# Designing a minibinder against a JAB domain-containing protein

The binder covers a largely helical surface of its target, a JAB domain-containing protein. One stretch of this surface offers small and aliphatic side chains alongside an arginine and several acidic residues. Another contributes an asparagine and a hydrophobic patch of phenylalanine, leucine and tryptophan.

Target sequence: MRIDPALLDQVVEHALRDAPDECCGVIAVRDGEAIAVHELENVLQGPKPLGFEIDGLVLARLIDEIEDAGAELGAIYHSHTRSAPVPSQTDINFAALWPGVEWLIVGTKGDAPLVQSWLIDGPTVTEVAVTVAA

The starting design is a minibinder of 68 residues with three helices.

Starting sequence: QVLSEKQFEEVYYILKGEAKKMKAKGFSREEIMERLNKIVEEQAREYNADALSTKRIRNIAKVVVALL

Predicted starting complex, target first:
Amino acid sequence: MRIDPALLDQVVEHALRDAPDECCGVIAVRDGEAIAVHELENVLQGPKPLGFEIDGLVLARLIDEIEDAGAELGAIYHSHTRSAPVPSQTDINFAALWPGVEWLIVGTKGDAPLVQSWLIDGPTVTEVAVTVAA
Amino acid sequence: QVLSEKQFEEVYYILKGEAKKMKAKGFSREEIMERLNKIVEEQAREYNADALSTKRIRNIAKVVVALL
């Protein structure tokens, strides 16, 4: 996906603001271009620095709203505050139901945020470029 | 018929409840999705849901399974 610097900054700022808790959200796209970042609450009842949970009803309504506006779900994002920004099993399972969705992970453990994006096709996990628009 | 927000919420909790029960019994995500699809069809028929509402119920089932 192509993403404006302002939208990518919004994702990174969300991750930094919520650290050491993991953050989460979604990115809406139209024709491969990011058009909105939707920040979501991490509702995990356990230790939030070690994981995240998205409220399923909230996510379902948001996907419906995005599709109703003529856009599509382009990416799901979350942060890793204590580990490398690689996809979890939950990410792999969700990818099977929405093929082509990118998994954008912001690592905040280091001195600077690290953003990586992934495509998941069954057992195959492939890093893809985050293309910042000019 | 266009379903109300309360009706969508009711369907969500029906599907979530069934999925959690099946997961606890050791059913696979594929088996759970198959069962939830049947419940979606039953709920759409019971509510006489229009095509858009039925699509939204199907999205609910996908989200429920994805977040198990």
């Amino acid at each position: 996906m192509r993403i404006d610097p302002a939208l990518l900054d919004q994702v990174v700022e969300h991750a930094l603001r919520d650290a050491p808790d993991e953050c989460c959200g979604v990115i809406a796209v139209r024709d491969g271009e990011a058009i909105a970042v939707h920040e979501l609450e991490n509702v995990l009842q356990g230790p939030k620095p070690l994981g995240f949970e998205i409220d399923g009803l909230v996510l379902a309504r948001l996907i419906d709203e995005i599709e109703d506006a003529g856009a599509e779900l382009g990416a799901i994002y979350h942060s890793h505050t204590r580990s490398a920004p690689v996809p979890s099993q939950t990410d792999i399972n969700f990818a099977a139901l929405w093929p082509g969705v990118e998994w954008l992970i912001v690592g905040t453990k280091g001195d600077a945020p690290l953003v990586q994006s992934w495509l998941i096709d069954g057992p195959t996990v492939t890093e893809v470029a985050v293309t910042v628009a000019a | 018929q266009v379903l109300s927000e309360k009706q969508f919420e009711e369907v969500y909790y029906i599907l979530k409840g069934e999925a959690k029960k099946m997961k606890a019994k050791g059913f696979s995500r594929e088996e759970i999705m198959e069962r939830l699809n049947k419940i979606v069809e039953e709920q759409a028929r019971e509510y006489n849901a229009d095509a858009l509402s039925t699509k939204r119920i199907r999205n609910i089932a996908k989200v429920v399974v994805a977040l198990l």

All structures and outcomes here are computed predictions, untested by experiment. Each round alters the incumbent, the best design so far, and is judged against it. Target residues are always marked as such; all others belong to the binder.

## Helix 3 at the tryptophan, helix 1 at the leucine

Round 1 makes K62→E in helix 3, and the modelled interface deteriorates sharply. K62 lies against target W98, whereas the glutamate variant cannot be placed reliably on the target. Lysine's long chain and positive charge generally suit an aromatic ring, so a shorter, negative side chain is plausibly a poor partner.

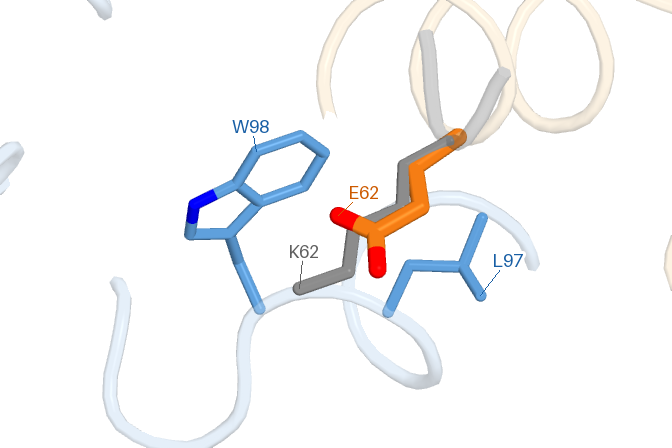
K62→E is shown near target L97 and W98, with the variant laid onto the earlier pose, the old side chain gray, the new one orange and target residues blue. Each close-up shows one of several predicted models, with close polar atoms joined by dashes; a bond that most other predictions lack is treated as absent in the text.

Round 2 tries E9→Q in helix 1, and the rank is essentially unchanged. Glutamine rests on target L57 just as glutamate does. Elsewhere, F8 meets target R61, while R56 comes close to that same positive residue. The starting design remains the incumbent.

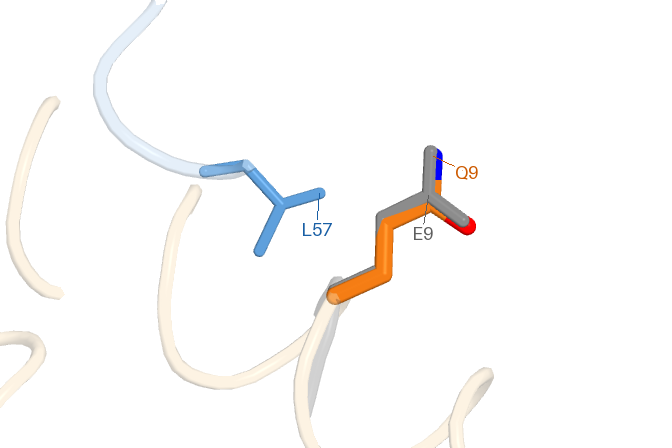
E9→Q is shown beside target L57.

With E9→K in round 3, computed binding again holds level, and the substitution is not kept. Lysine also touches target L57, with the same changes around target R61. Negative, neutral and positive side chains fare alike, suggesting that this contact uses the hydrocarbon stem they share.

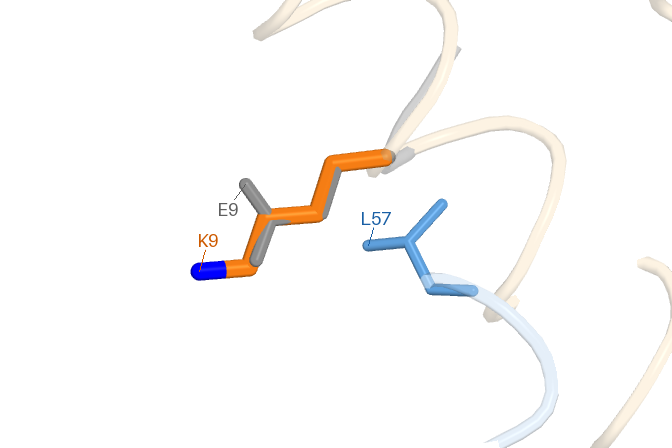
E9→K is drawn with target L57.

Round 4 introduces K62→Y, and the design ranks lower. Where lysine lies against target W98, tyrosine only grazes it and target L97. A66 gains contact with target W98, and R56 approaches the like charge of target R61. The rigid ring may be unable to follow the surface as lysine does.

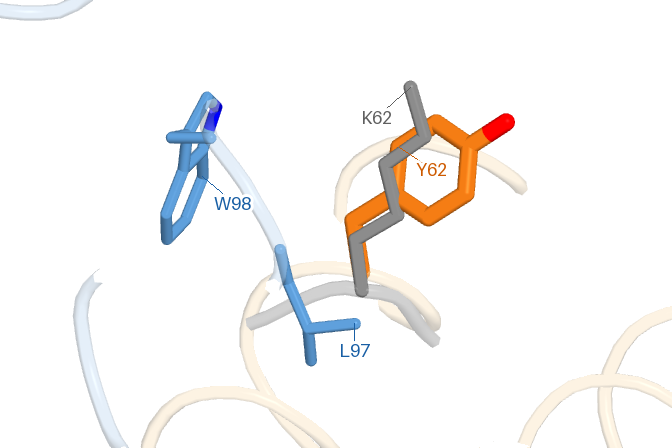
K62→Y appears with target L97 and W98.

## The charged residues and the aromatic patch

Round 5 combines E5→S, E9→I and K55→I, for a large predicted loss. In the incumbent, E5 forms a salt bridge with target R61, E9 touches target L57, and K55 in helix 3 pairs with target E67. The variant has no dependable docking position. Removing the charge pairs is a possible cause, but the substitutions cannot be separated here.

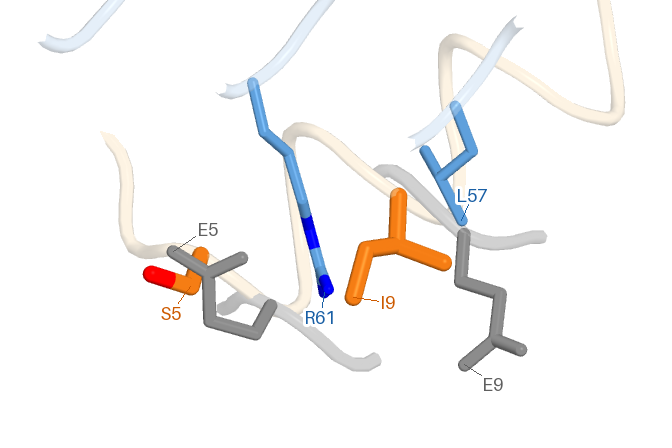
E9→I and E5→S are shown with target L57 and R61.

Round 6 brings E9→F, L52→F and A66→K, and computed binding goes down steeply. Beforehand, E9 contacts target L57, L52 skims target D68, and A66 sits against target F94. Afterwards, the binder's placement is uncertain. All the new side chains are larger, so crowding is conceivable, though none can be singled out.

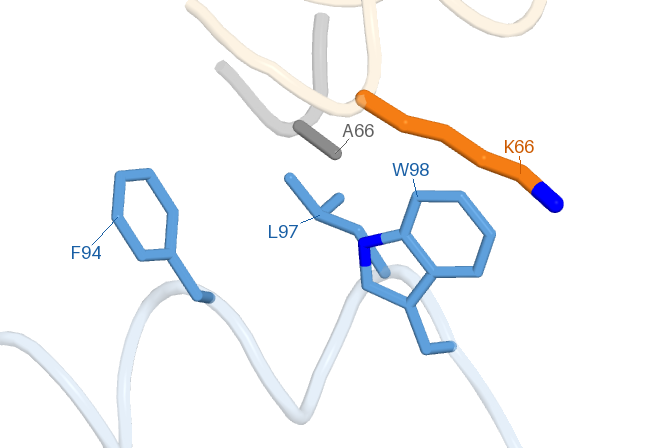
A66→K is drawn with target F94, L97 and W98.

Round 7 makes K55→S alone, and the design ranks far lower. Serine lacks the length and charge for lysine's salt bridge with target E67, and no well-defined complex emerges. This suggests that the charge pair matters, and its removal could also account for round 5.

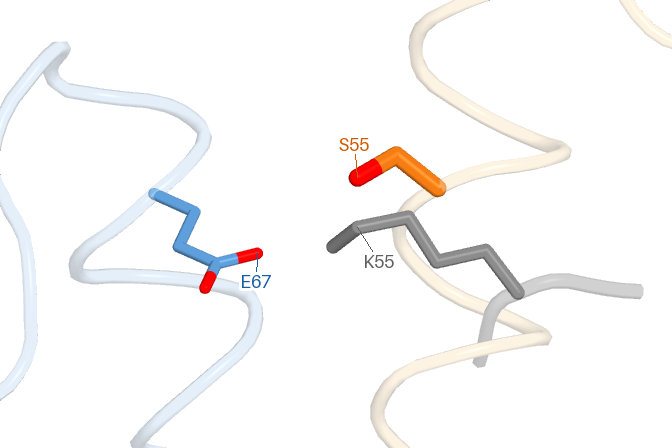
K55→S is shown with target E67.

In round 8 the substitution is A66→S, and the modelled interface improves. Near the end of helix 3, serine preserves alanine's contact with target F94 and adds a hydrogen bond to target W98. Tryptophan is mostly hydrophobic but has a polar ring NH, which a small hydroxyl group could satisfy without crowding. This variant becomes the incumbent.

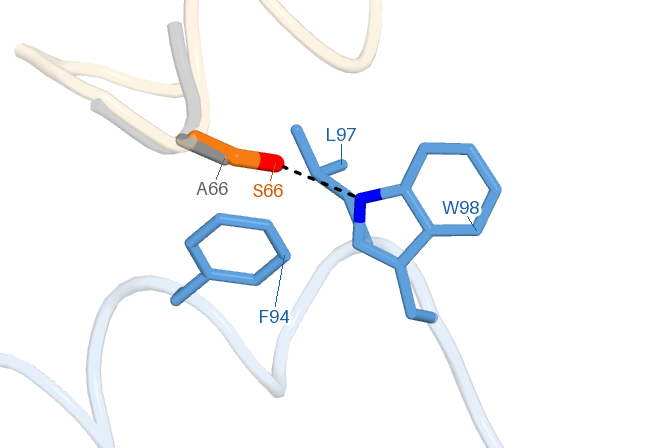
A66→S appears beside target F94, L97 and W98.

Round 9 tries K62→P, and computed binding goes down. In this incumbent, K62 both lies on target W98 and hydrogen-bonds to the backbone of target L97. Proline retains only the tryptophan contact and may also strain the helix. New contacts from F8 to target A60 and R61, and from Y13 to target L57, do not make up the difference.

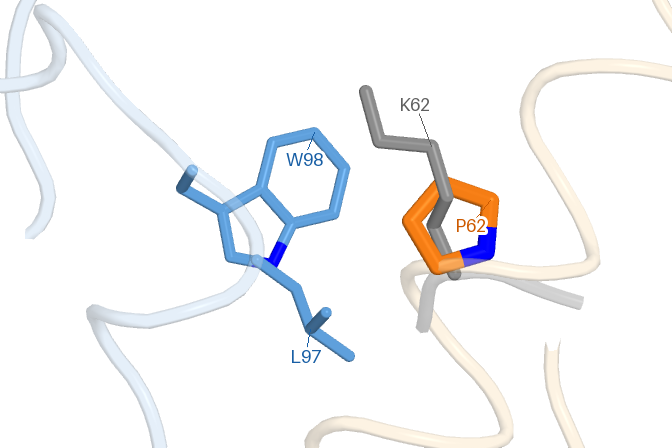
K62→P is shown with target L97 and W98.

## Contacts across the three helices

Round 10 joins Y12→N, R29→I and R56→M, one in each helix, and the predicted loss is large. Y12 had covered target G56 and L57, and R29 had touched target N93 and hydrogen-bonded to its backbone. R56 had lain against target D64 and paired with target D68. The variant finds no trustworthy orientation, leaving each substitution's share unknown.

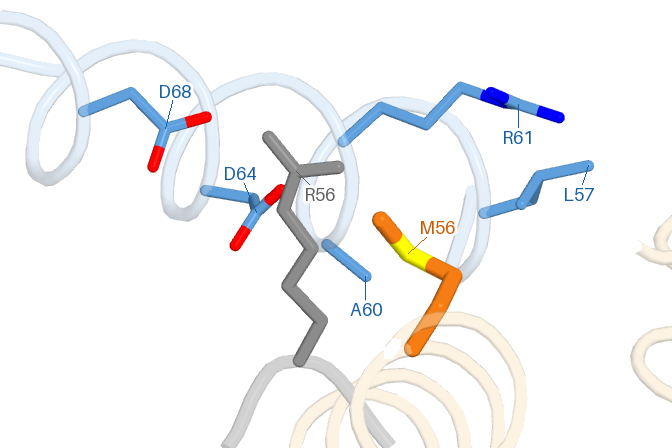
R56→M is drawn with target L57, A60, R61, D64 and D68.

Round 11 makes Y13→F in helix 1, and the rank hardly moves. Tyrosine only brushes target L57, while phenylalanine settles against it. The closer contact brings no evident advantage, so Y13 stays.

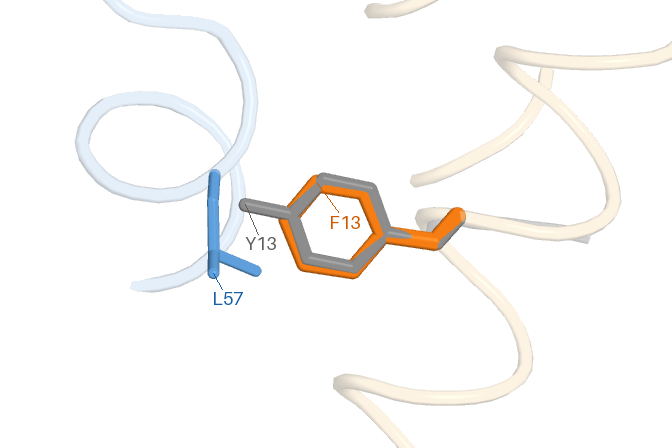
Y13→F appears next to target L57.

## The middle of helix 3 and its surroundings

Round 12 introduces N59→T, and computed binding goes up. Asparagine's hydrogen bond to target E67 gives way to threonine's packing against target A60 and I63, while M33 loses contact with target L97. Threonine's methyl group probably suits these nonpolar neighbours better than an amide does. T59 joins S66 in the incumbent.

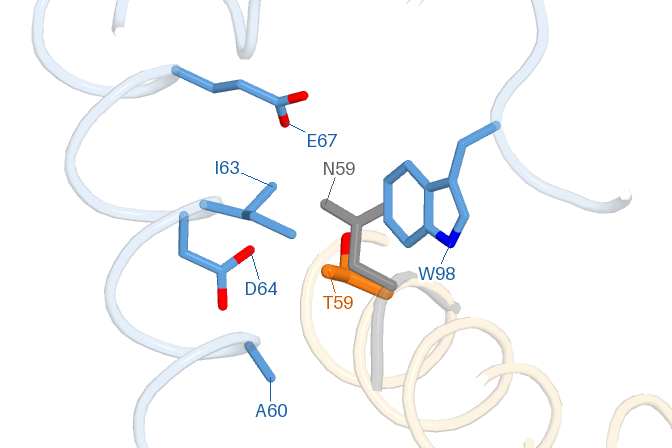
N59→T is shown among target A60, I63, D64, E67 and W98.

Round 13 combines L52→E, I60→R and V63→G, and the modelled interface deteriorates greatly. V63 nestles among target G56, L59, A60 and W98, whereas glycine scarcely reaches target G56 and W98. Position 52 trades a glancing contact with target D68 for a negative charge near target E67. K62 also loses its packing against target L97, and L67 leaves target F94.

Several contacts do form. R60 lies against target A60, which isoleucine only grazed, and pairs with target D64. E9 pairs with target R61, and Y12 and Y13 make new contacts with target L57. Lost packing and charge repulsion presumably outweigh these additions.

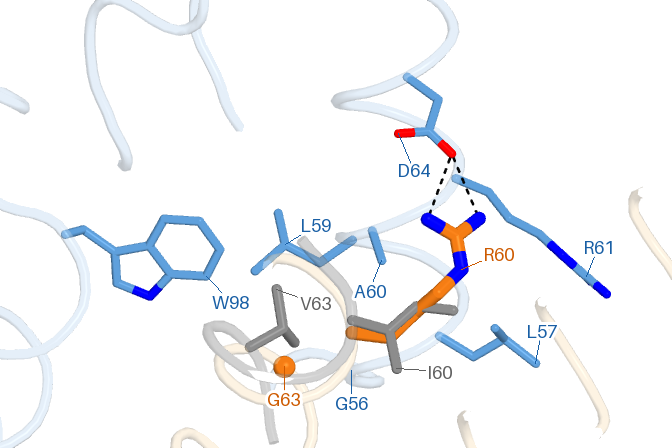
V63→G and I60→R are drawn with target G56, L57, L59, A60, R61, D64 and W98.

Round 14 makes the single substitution V63→S, with a large predicted loss. Of valine's partners, serine keeps only target G56. Elsewhere, I60 reaches target L57, and R56 presses against the similarly charged target R61. Together with round 13, this implies that position 63 needs nonpolar bulk to fill the space beside the target's small glycine and alanine.

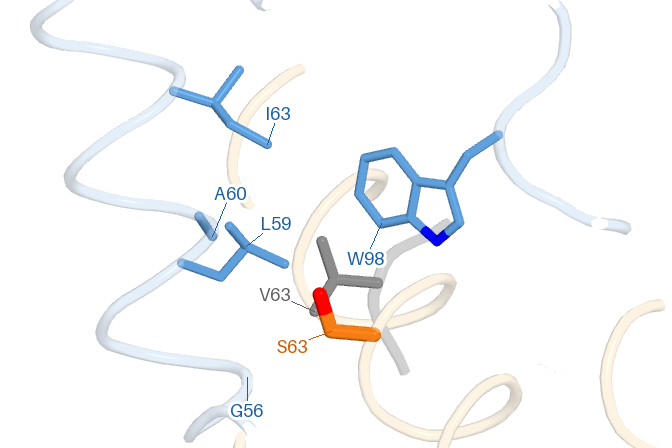
V63→S is shown with target G56, L59, A60, I63 and W98.

Round 15 tries R45→K in helix 2, and computed binding stays about the same. Neither side chain makes lasting contact with the target, and both are positive, which likely explains the indifference. The incumbent keeps R45.

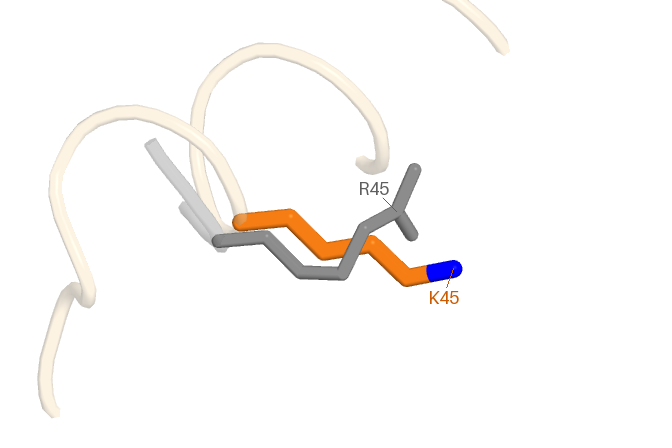
R45→K is shown with no target residue near enough to draw.

Round 16 brings T59→R, V63→I and L67→P, and the design ranks higher. R59 gives up threonine's contact with target A60 but keeps target I63, reaches target W98, and forms salt bridges with target D64 and E67. Arginine seems suited to this boundary, with a stem for the nonpolar surface and a charged tip for the acids.

The binder's I63 retains valine's partners, and P67, in the loop after helix 3, touches target F94 as leucine did. E9 gains a salt bridge with target R61, and R29 gains packing and a backbone hydrogen bond at target N93. The predicted gain belongs to the three substitutions together, and all are carried forward.

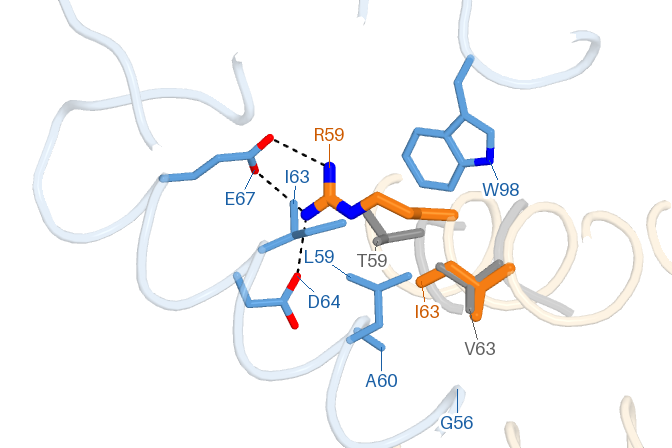
V63→I and T59→R appear with target G56, L59, A60, I63, D64, E67 and W98.

Round 17 combines V2→K, Y12→F and A51→E, and the modelled interface is about as good as before. Positions 2 and 51 have no persistent target contact in either form. F12 covers target G56 and L57 as tyrosine does, suggesting that the hydroxyl is dispensable. The incumbent stands.

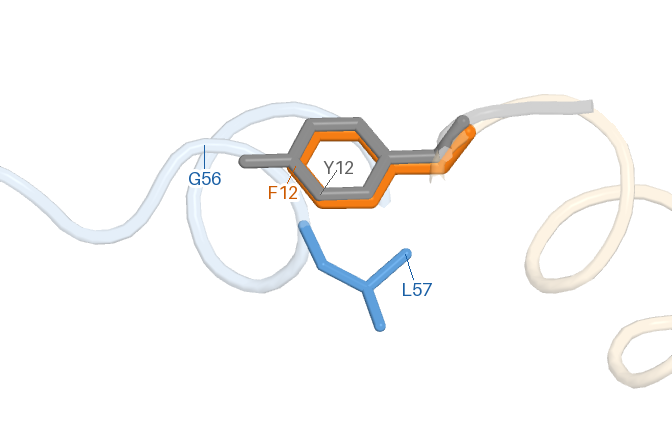
Y12→F is drawn beside target G56 and L57.

Round 18 makes R59→G, and computed binding goes down sharply. Glycine keeps none of arginine's packing or salt bridges. R29 also loses its packing against target N93, while R56 and K62 lose hydrogen bonds to the backbones of target D64 and L97, respectively. Beyond the missing side chain, glycine's flexibility may loosen the helix.

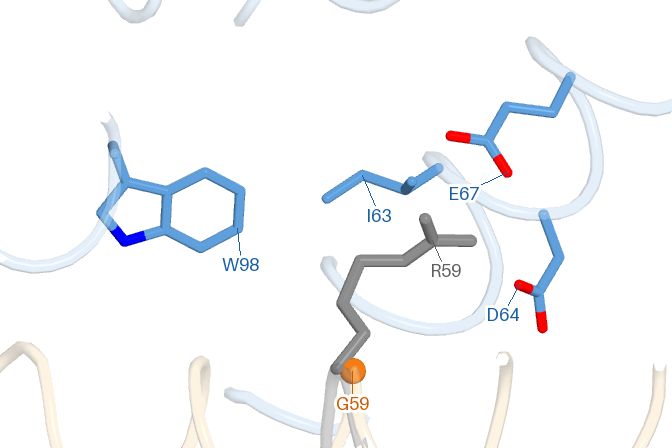
R59→G is shown with target I63, D64, E67 and W98.

## The whole interface

The best design is the incumbent from round 16. It carries N59→R, V63→I, A66→S and L67→P relative to the starting design, and ranks far higher.

Final sequence: QVLSEKQFEEVYYILKGEAKKMKAKGFSREEIMERLNKIVEEQAREYNADALSTKRIRRIAKIVVSPL

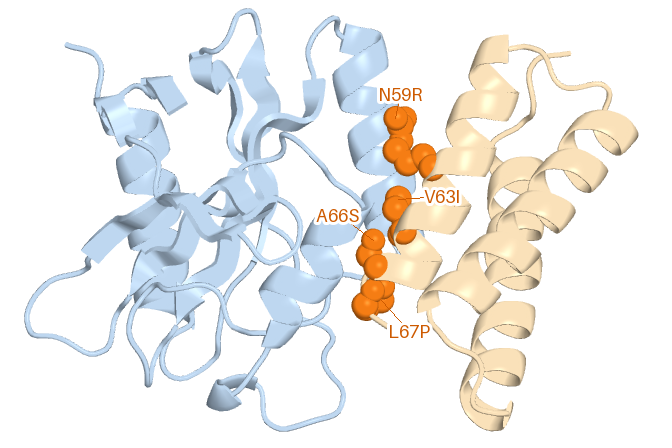
The final complex shows the target in pale blue and the binder in pale orange, with side chains that differ from the start as orange spheres.

The predictions favor an interface carried mainly by helix 3. Position 63 wants a branched hydrophobic side chain, valine or isoleucine, against target G56, L59, A60 and W98. Long, positive side chains are favored around it: lysine at 55 for target E67, and lysine at 62 for target L97 and W98. At 59, threonine outranks asparagine, and the best combination has arginine reaching both the nonpolar surface and the acids. At 66, a small hydroxyl-bearing side chain suits target W98.

R56, R29 and an aromatic ring at 12 supply further modelled contacts, although their separate importance is untested. Position 9 tolerates either charge, and conservative substitutions at 13 and 45 make little difference. The predictions argue against shrinking position 63, putting glycine at 59, removing the lysine at 55, or replacing K62 with glutamate, tyrosine or proline.